Single and paired replacements in a minibinder for a PIN domain nuclease

The target is a PIN domain nuclease from Candidatus Paceibacterota; the sequence used may be one domain of the full protein.

Target sequence: MKSYLLDTHAFLWWATNDDRMNVKTRRLLIDGQNVIYLSLCSAWEISLKQEKLKDFVVGISIKKLFSESQFKILPIELNHIAGLNKLPKIHKDPFDRLLASQAMSEELVLITNDKKLAEYPIETIIC

Starting binder, the first reference: SEEEQRKIAEELIKQFGEENKDEEAKKLKKQMEEALKNGDFKKVASLLLYGMQLYYFKNFGYFDQ

A model of the two together, with the target as the first chain:
């Protein structure tokens, strides 16, 4: 049994019932035997990008999405931030890099639609 | 452990100060050092994340990767 970490897009696809999420991933998220984490990094990313980017997810209450989610909340720790120094410089987006660092540090399988994240030393599932 | 968190915090604060030297960064670094002195590792982490966000958008405002 493995524990999983949602990246931000995977969470948003789940929360909005987006058909782009594949059936295998959706079944994984529904299965009560799986431990699924949702990072505060994603809450921060959504909040900032909604303020900075007009077409990035409109009308979603971050507080409501997180409070209604069945997922375990993963806080951001100093060792997650320090883990950024252990990652190859593949991405420029600091949110994606921090999620990858959290997955590495906590030995979580990262659920993502970004194939570039599979190039990090972490296990990934493409959603 | 607290000893590990303090060591990590010290290294991260040093790295931030070496990478960012403007007056805003100096003020933020002082806040990080004060939080570390108080043993408030959550506040150190929050300040580091704020600094990363601030300098990410200043340095890469048109590179949205």
């Amino acid at each position: 049994m493995k524990s999983y970490l949602l990246d931000t897009h995977a969470f948003l696809w789940w929360a909005t019932n987006d058909d782009r999420m594949n059936v295998k991933t959706r079944r994984l998220l529904i299965d009560g035997q799986n431990v699924i984490y949702l990072s505060l990094c994603s809450a921060w990313e959504i909040s900032l990008k909604q303020e900075k980017l007009k077409d990035f997810v409109v009308g979603i209450s971050i507080k409501k999405l997180f409070s209604e989610s069945q997922f375990k909340i993963l806080p951001i720790e100093l060792n997650h931030i320090a883990g950024l120094n252990k990652l190859p410089k593949i991405h420029k987006d600091p949110f994606d890099r921090l999620l990858a660092s959290q997955a590495m540090s906590e030995e979580l399988v990262l659920i993502t639609n970004d194939k570039k994240l599979a190039e990090y030393p972490i296990e990934t599932i493409i959603c | 452990s607290e000893e590990e968190q303090r060591k990590i915090a010290e290294e991260l604060i040093k790295q931030f100060g070496e990478e960012n030297k403007d007056e805003e960064a100096k003020k933020l670094k002082k806040q990080m050092e004060e939080a570390l002195k108080n043993g408030d590792f959550k506040k150190v982490a929050s300040l580091l994340l704020y600094g990363m966000q601030l300098y990410y958008f200043k340095n890469f405002g048109y590179f949205d990767q």

Structures and outcomes alike are computed, not measured: each effect reported here rests on how a structure prediction model rated the interface.

1. The first candidate carried two replacements in helix 1 of the binder, leucine 12 to isoleucine and glutamine 15 to leucine. In the reference, Leu12 sat against Ile81 and Ala82 of the target, while Gln15 hydrogen-bonded to the target's Asn85. For binding to the target, the pair was predicted to be strongly harmful, and the reference was kept. The model did not place the variant with confidence, so its new contacts cannot be read. One likely factor is that leucine at 15 cannot form the side-chain hydrogen bond that glutamine can, but the two changes were not separated.

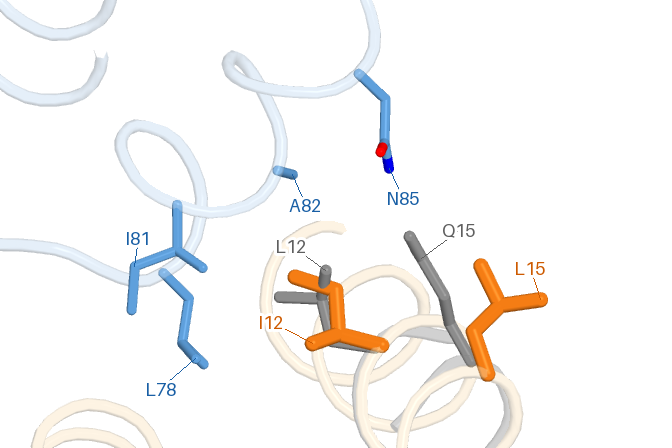
Leucine 12 to isoleucine and glutamine 15 to leucine, the variant laid onto the earlier design's pose, with the old side chains gray, the new ones orange, and target residues Leu78, Ile81, Ala82 and Asn85 blue. Dashes in these pictures mark polar contacts in a single prediction; the discussion ignores those that don't recur across predictions.

2. The next candidate changed one residue in helix 3 of the binder, phenylalanine 41 to methionine. Phe41 had rested its aromatic ring on the target's Leu78. Predicted outcome: a large loss of affinity, so the reference stood. No reliable placement came out for Met41. Methionine is also apolar, so greasiness alone does not seem to be enough here; the loss of the flat, rigid ring is a plausible reason.

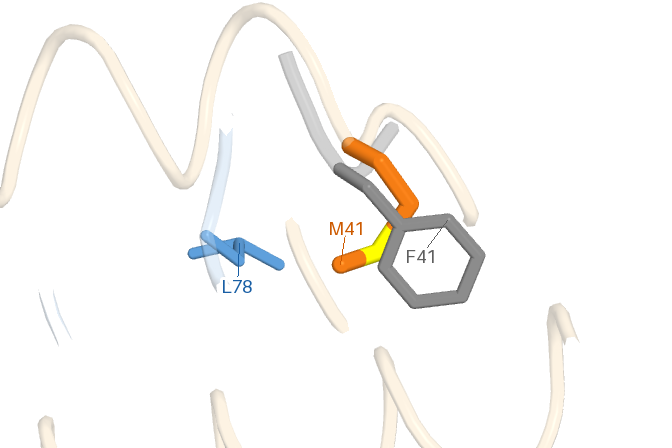
Phenylalanine 41 to methionine, the variant laid onto the earlier design's pose, with target residue Leu78.

3. Further along helix 3, the replacement was methionine 52 to glutamine. Met52 had been in contact with the target's Leu84. Compared with the reference, glutamine at this position was predicted to give looser binding, a plain loss rather than a drastic one, and it was not carried forward. The pose was too uncertain to show what Gln52 touched. The probable reason is polarity: glutamine puts an amide where an apolar side chain had met an apolar leucine.

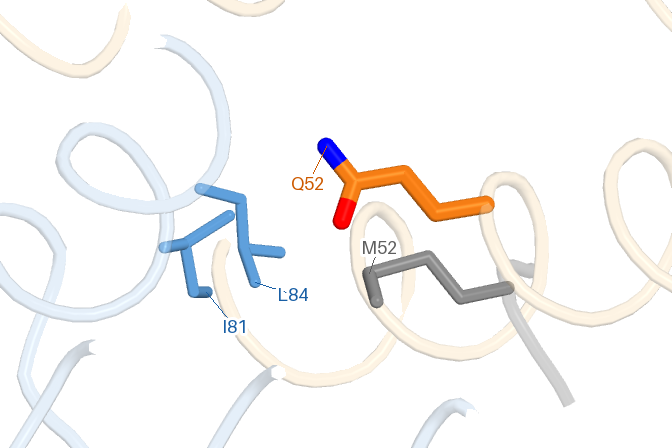
Methionine 52 to glutamine, with target residues Ile81 and Leu84.

4. This candidate returned to helix 1 with a single replacement, leucine 12 to methionine. Leu12 was still the residue lying against the target's Ile81 and Ala82. The predicted effect on binding, judged against the reference, was a large reduction, and Leu12 was retained. Again the model settled on no trustworthy arrangement. Leucine and methionine are both apolar and similar in bulk, so the lost contacts do not fully explain the size of the drop. The position may be sensitive to side-chain shape, since methionine is longer and unbranched.

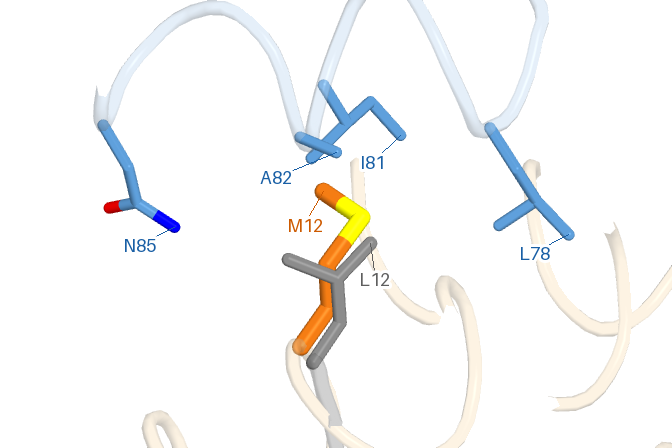
Leucine 12 to methionine, the variant laid onto the earlier design's pose, with target residues Leu78, Ile81, Ala82 and Asn85.

5. Two replacements in helix 3 came together here, phenylalanine 41 to lysine and alanine 45 to arginine. Both old residues had touched the target's Leu78, Phe41 with a ring and Ala45 with a small methyl group. The double variant was predicted to be a much weaker binder than the reference, which remained in place. Neither new side chain was positioned with confidence. The likely reason is charge: two long, positively charged side chains replaced apolar ones facing a leucine. How much each contributed is unknown.

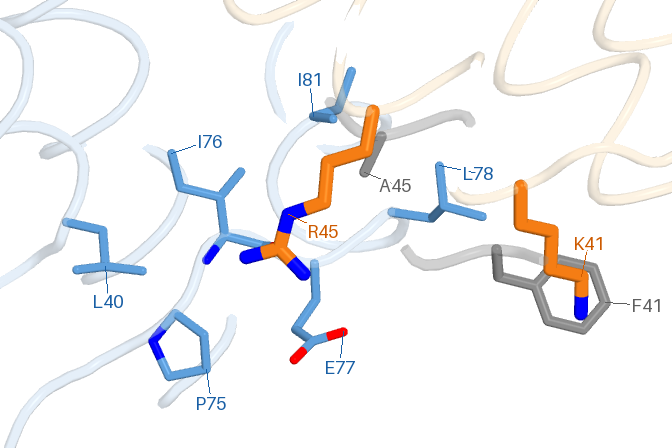
Phenylalanine 41 to lysine and alanine 45 to arginine, with target residues Leu40, Pro75, Ile76, Glu77, Leu78 and Ile81.

6. The next candidate combined leucine 49 to tyrosine, in helix 3, with aspartate 64 to asparagine, in the loop near the end of the chain. Leu49 had nestled among Trp44, Ile76 and Ile81 of the target; Asp64 had no lasting contact with it. For binding to the target, this combination was predicted to be harmful, to a plain degree, and neither change was kept. The new contacts could not be determined reliably. Tyrosine is bulkier than leucine and carries a polar hydroxyl, so it may have fitted poorly among those apolar neighbors, though the partner change leaves some doubt.

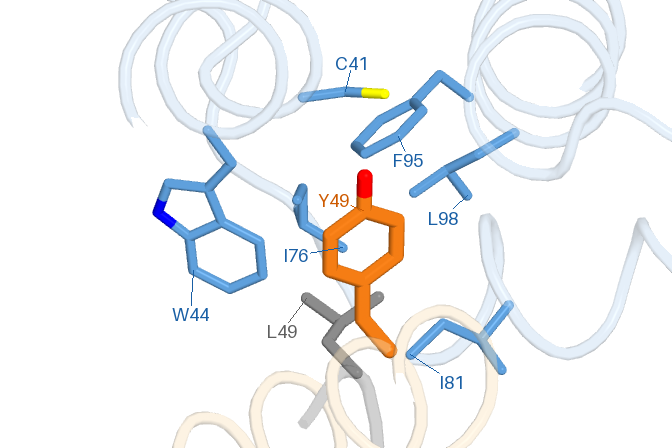
Leucine 49 to tyrosine, with target residues Cys41, Trp44, Ile76, Ile81, Phe95 and Leu98.

7. Near the end of helix 3, the replacement was tyrosine 56 to alanine. The ring of Tyr56 had lain against the target's Pro94. Predicted outcome: a plain loss of affinity, with the reference unchanged. The variant's pose was not dependable. Alanine keeps only a methyl group, so the simplest inference is that too little side chain remained to cover the proline.

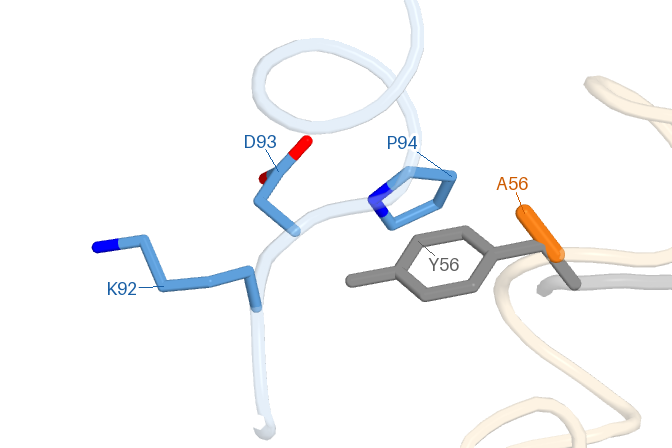
Tyrosine 56 to alanine, with target residues Lys92, Asp93 and Pro94.

8. The following candidate held glutamine 53 to phenylalanine, also in helix 3. Gln53 had made contact with the target's Leu48. Compared with the reference, phenylalanine here was predicted to give equivalent binding, so it was not adopted. This time the contacts could be read: Phe53 reached Trp44, Pro94 and Phe95 of the target, and the binder's Tyr56 gained contact with the target's Lys92. An aromatic side chain evidently can be accommodated in the model, but the additional contacts brought no predicted benefit, and they do not show why.

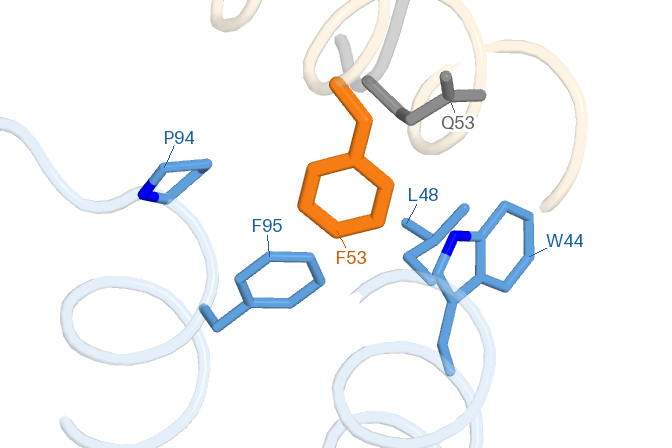
Glutamine 53 to phenylalanine, with target residues Trp44, Leu48, Pro94 and Phe95.

9. Attention moved to the loop after helix 3, with phenylalanine 63 to tyrosine. Phe63 had no steady contact with the target. The predicted effect on binding, judged against the reference, was a plain improvement, and this variant became the new reference. Tyr63 had no steady target contact either, and the binder's Gln53 lost its contact with the target's Leu48. The contacts therefore do not explain the gain. The replacement adds one hydroxyl to the ring, but what that hydroxyl does is unclear.

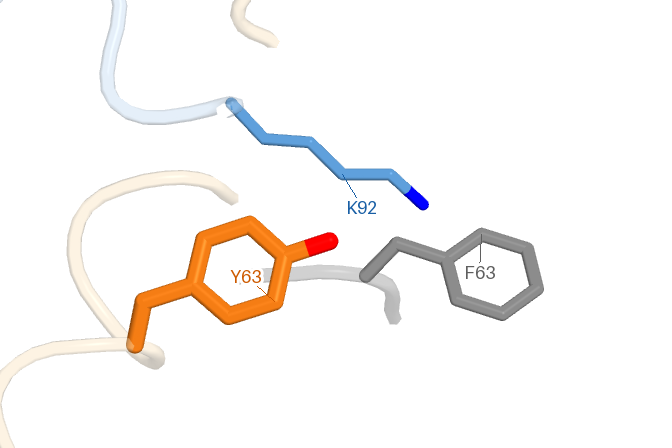
Phenylalanine 63 to tyrosine, the old binder laid onto the new pose, with target residue Lys92.

10. With Tyr63 in place, the next replacement was phenylalanine 57 to leucine, in the same loop. In the new reference, Phe57 rested on the target's Pro94. The variant was predicted to be a weaker binder than the reference, by a plain margin, and Phe57 was kept. Leu57 held no steady contact with the target, although the binder's Gln53 regained the target's Leu48. Leucine is apolar but smaller and not aromatic, so it probably could not replace the ring's contact with proline.

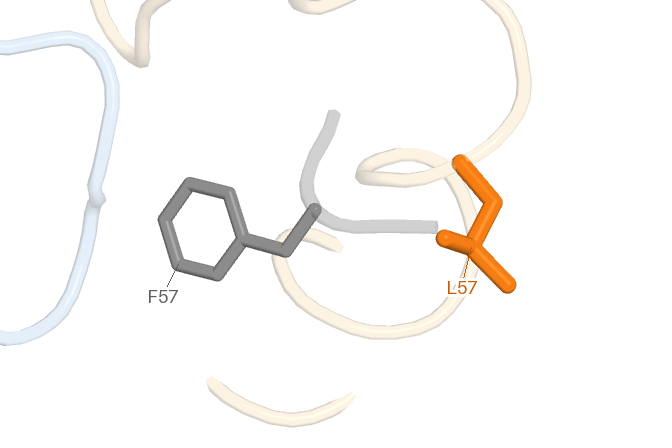
Phenylalanine 57 to leucine, the old binder laid onto the new pose, with no target residue close enough to be drawn.

11. Two helix 3 replacements were then made together, alanine 45 to isoleucine and glutamine 53 to glutamate. Ala45 had touched the target's Leu78, and Gln53 had only slight contact with the target's Trp44 and Leu48. For binding to the target, the pair was predicted to be strongly beneficial, and both changes entered the reference. Ile45 met Glu77 and Leu78 of the target, while Glu53 hydrogen-bonded to Trp44 and lay against it. The binder's Ala9 gained contact with the target's Leu78, as Phe41 lost its own. A larger apolar side chain at 45 and the new hydrogen bond at 53 are both plausible contributors, but their shares cannot be told apart.

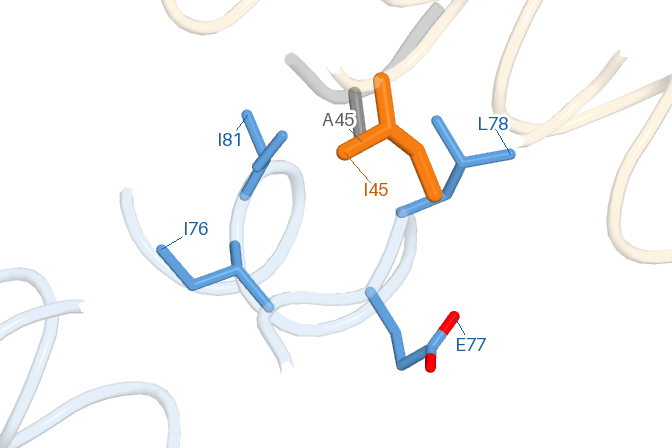
Alanine 45 to isoleucine, with target residues Ile76, Glu77, Leu78 and Ile81.

12. Against this reference came leucine 48 to valine, in the middle of helix 3. The binder's Leu48 had been in contact with the target's Ile81. Predicted outcome: a large loss of affinity, so leucine stayed. Val48 still touched Ile81, but the binder's Ala9 no longer reached the target's Leu78. Valine is one carbon shorter than leucine, and the poorer filling of space may have disturbed the neighboring contact, though so small a change in contacts hardly accounts for so large a drop.

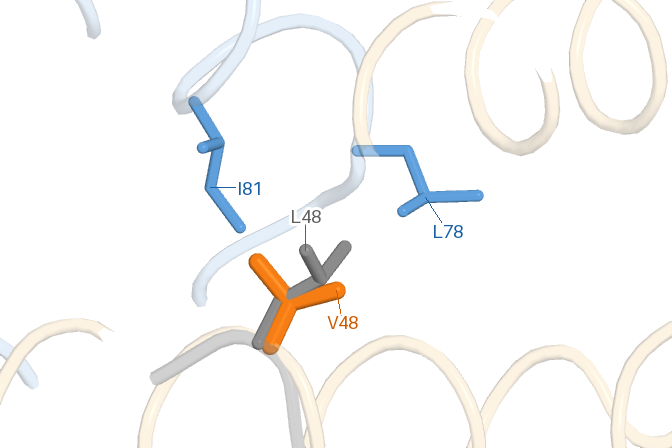
Leucine 48 to valine, with target residues Leu78 and Ile81.

13. The next candidate paired glutamate 33 to leucine, in helix 2, with glycine 39 to alanine, in the loop that follows. Neither old residue had a steady contact with the target. Compared with the reference, the pair was predicted to give equivalent binding, and it was not carried forward. The new residues stayed clear of the target as well. The binder's Phe60 gained contact with the target's Asp93, without any predicted advantage. Distance from the target is the likely reason for the small effect.

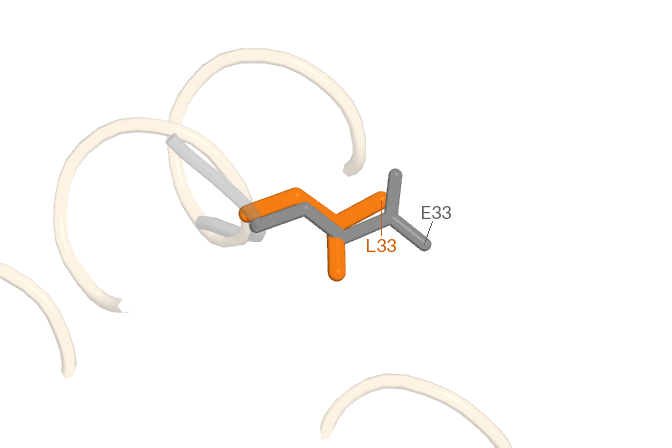
Glutamate 33 to leucine, with no target residue close enough to be drawn.

14. Glycine 39 to alanine appeared again, now beside lysine 37 to alanine in helix 2. Lys37 and Gly39 both lacked steady target contacts. The predicted effect on binding, judged against the reference, was neutral, and the reference did not change. Neither alanine touched the target steadily. Removing the positive charge at 37 seems to have mattered little, probably because it was not engaged with the target.

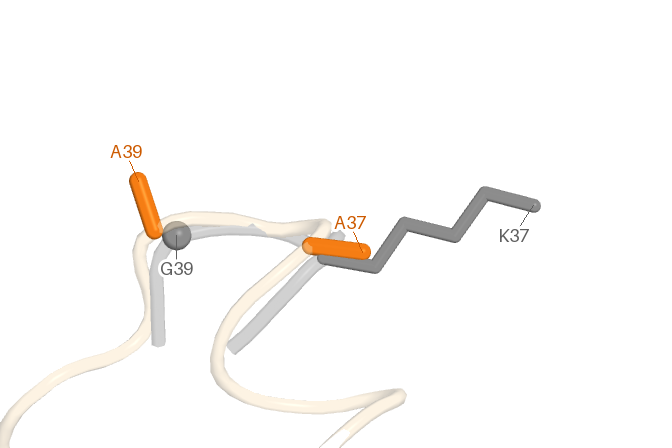
Lysine 37 to alanine and glycine 39 to alanine, with no target residue close enough to be drawn.

15. In helix 3 the replacement was tyrosine 50 to glutamate. Although its neighbors Leu48 and Leu49 faced the target, Tyr50 had no steady contact with it. The variant was predicted to be no different from the reference in binding, and Tyr50 was kept. Glu50 made no steady contact either. Exchanging an aromatic ring for a negative charge is a drastic change, so its mild effect fits a side chain pointing away from the interface.

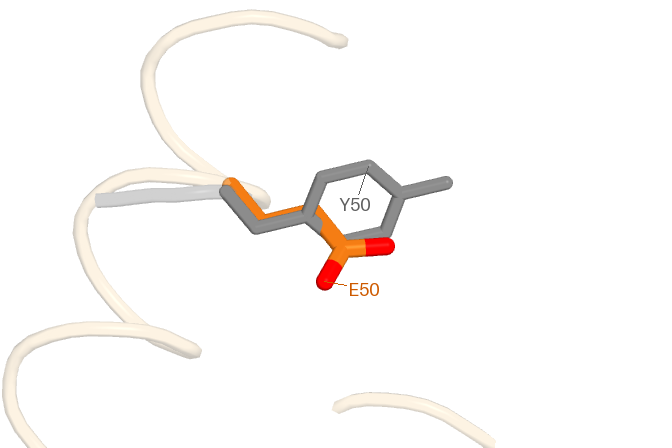
Tyrosine 50 to glutamate, with no target residue close enough to be drawn.

16. This candidate joined lysine 37 to alanine, in helix 2, with lysine 43 to glutamine, in helix 3. Neither lysine had a steady contact with the target. For binding to the target, the pair was predicted to be inconsequential, and neither change was adopted. Ala37 and Gln43 remained without steady contacts, while the binder's Glu53 gained contact with the target's Leu48. Losing two positive charges away from the interface apparently cost nothing in the model.

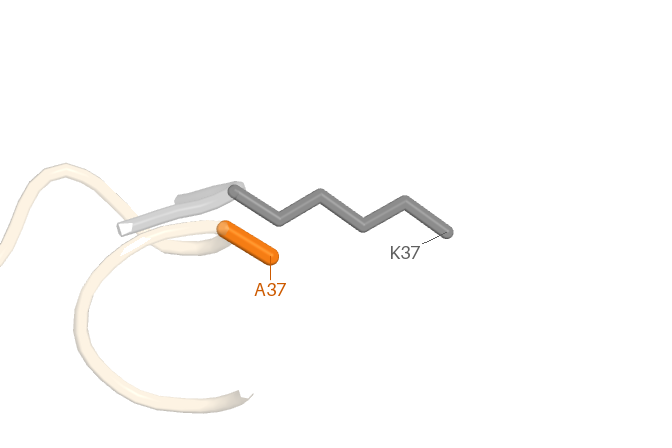
Lysine 37 to alanine, with no target residue close enough to be drawn.

The overall best was the reference set by candidate 11, carrying tyrosine 63, isoleucine 45 and glutamate 53. It was predicted to bind far better than the starting design, with a confidently modelled interface.

Final binder: SEEEQRKIAEELIKQFGEENKDEEAKKLKKQMEEALKNGDFKKVISLLLYGMELYYFKNFGYYDQ

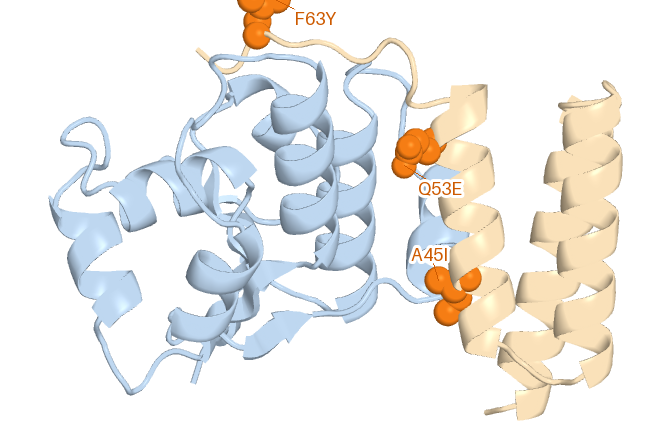
The whole final complex, target pale blue and binder pale orange, with the side chains that differ from the start as orange spheres.

What this target wants from a binder, as far as the predictions go, is a closely fitted apolar surface along helices 1 and 3. Leucines at 12, 48 and 49 lie against a patch built around the target's Ile81, with Ala82, Ile76 and Trp44 nearby. The predictions favor keeping them: even the apolar substitutes methionine at 12 and valine at 48 were costly, while the evidence at 49 comes from a paired change. Position 52 favors an apolar side chain over a polar one. Around the target's Leu78, isoleucine at 45 looks favorable and positive charge at 41 and 45 does not, though both findings come from pairs. Phenylalanine at 41 was preferred to methionine in the starting design.

Near the target's Pro94, the predictions favor aromatic rings at 56 and 57. Position 53 is more adaptable: phenylalanine was neutral, and glutamate, which hydrogen-bonded to the target's Trp44, came with a large gain shared with isoleucine 45. Glutamine at 15 is worth keeping for its hydrogen bond to Asn85, although its loss was never tested alone. Tyrosine at 63 helped for reasons the contacts do not reveal. Changes at 33, 37, 39, 43 and 50, away from the target, made little predicted difference. What to avoid is polarity, charge or a poorly matched shape within the apolar patch.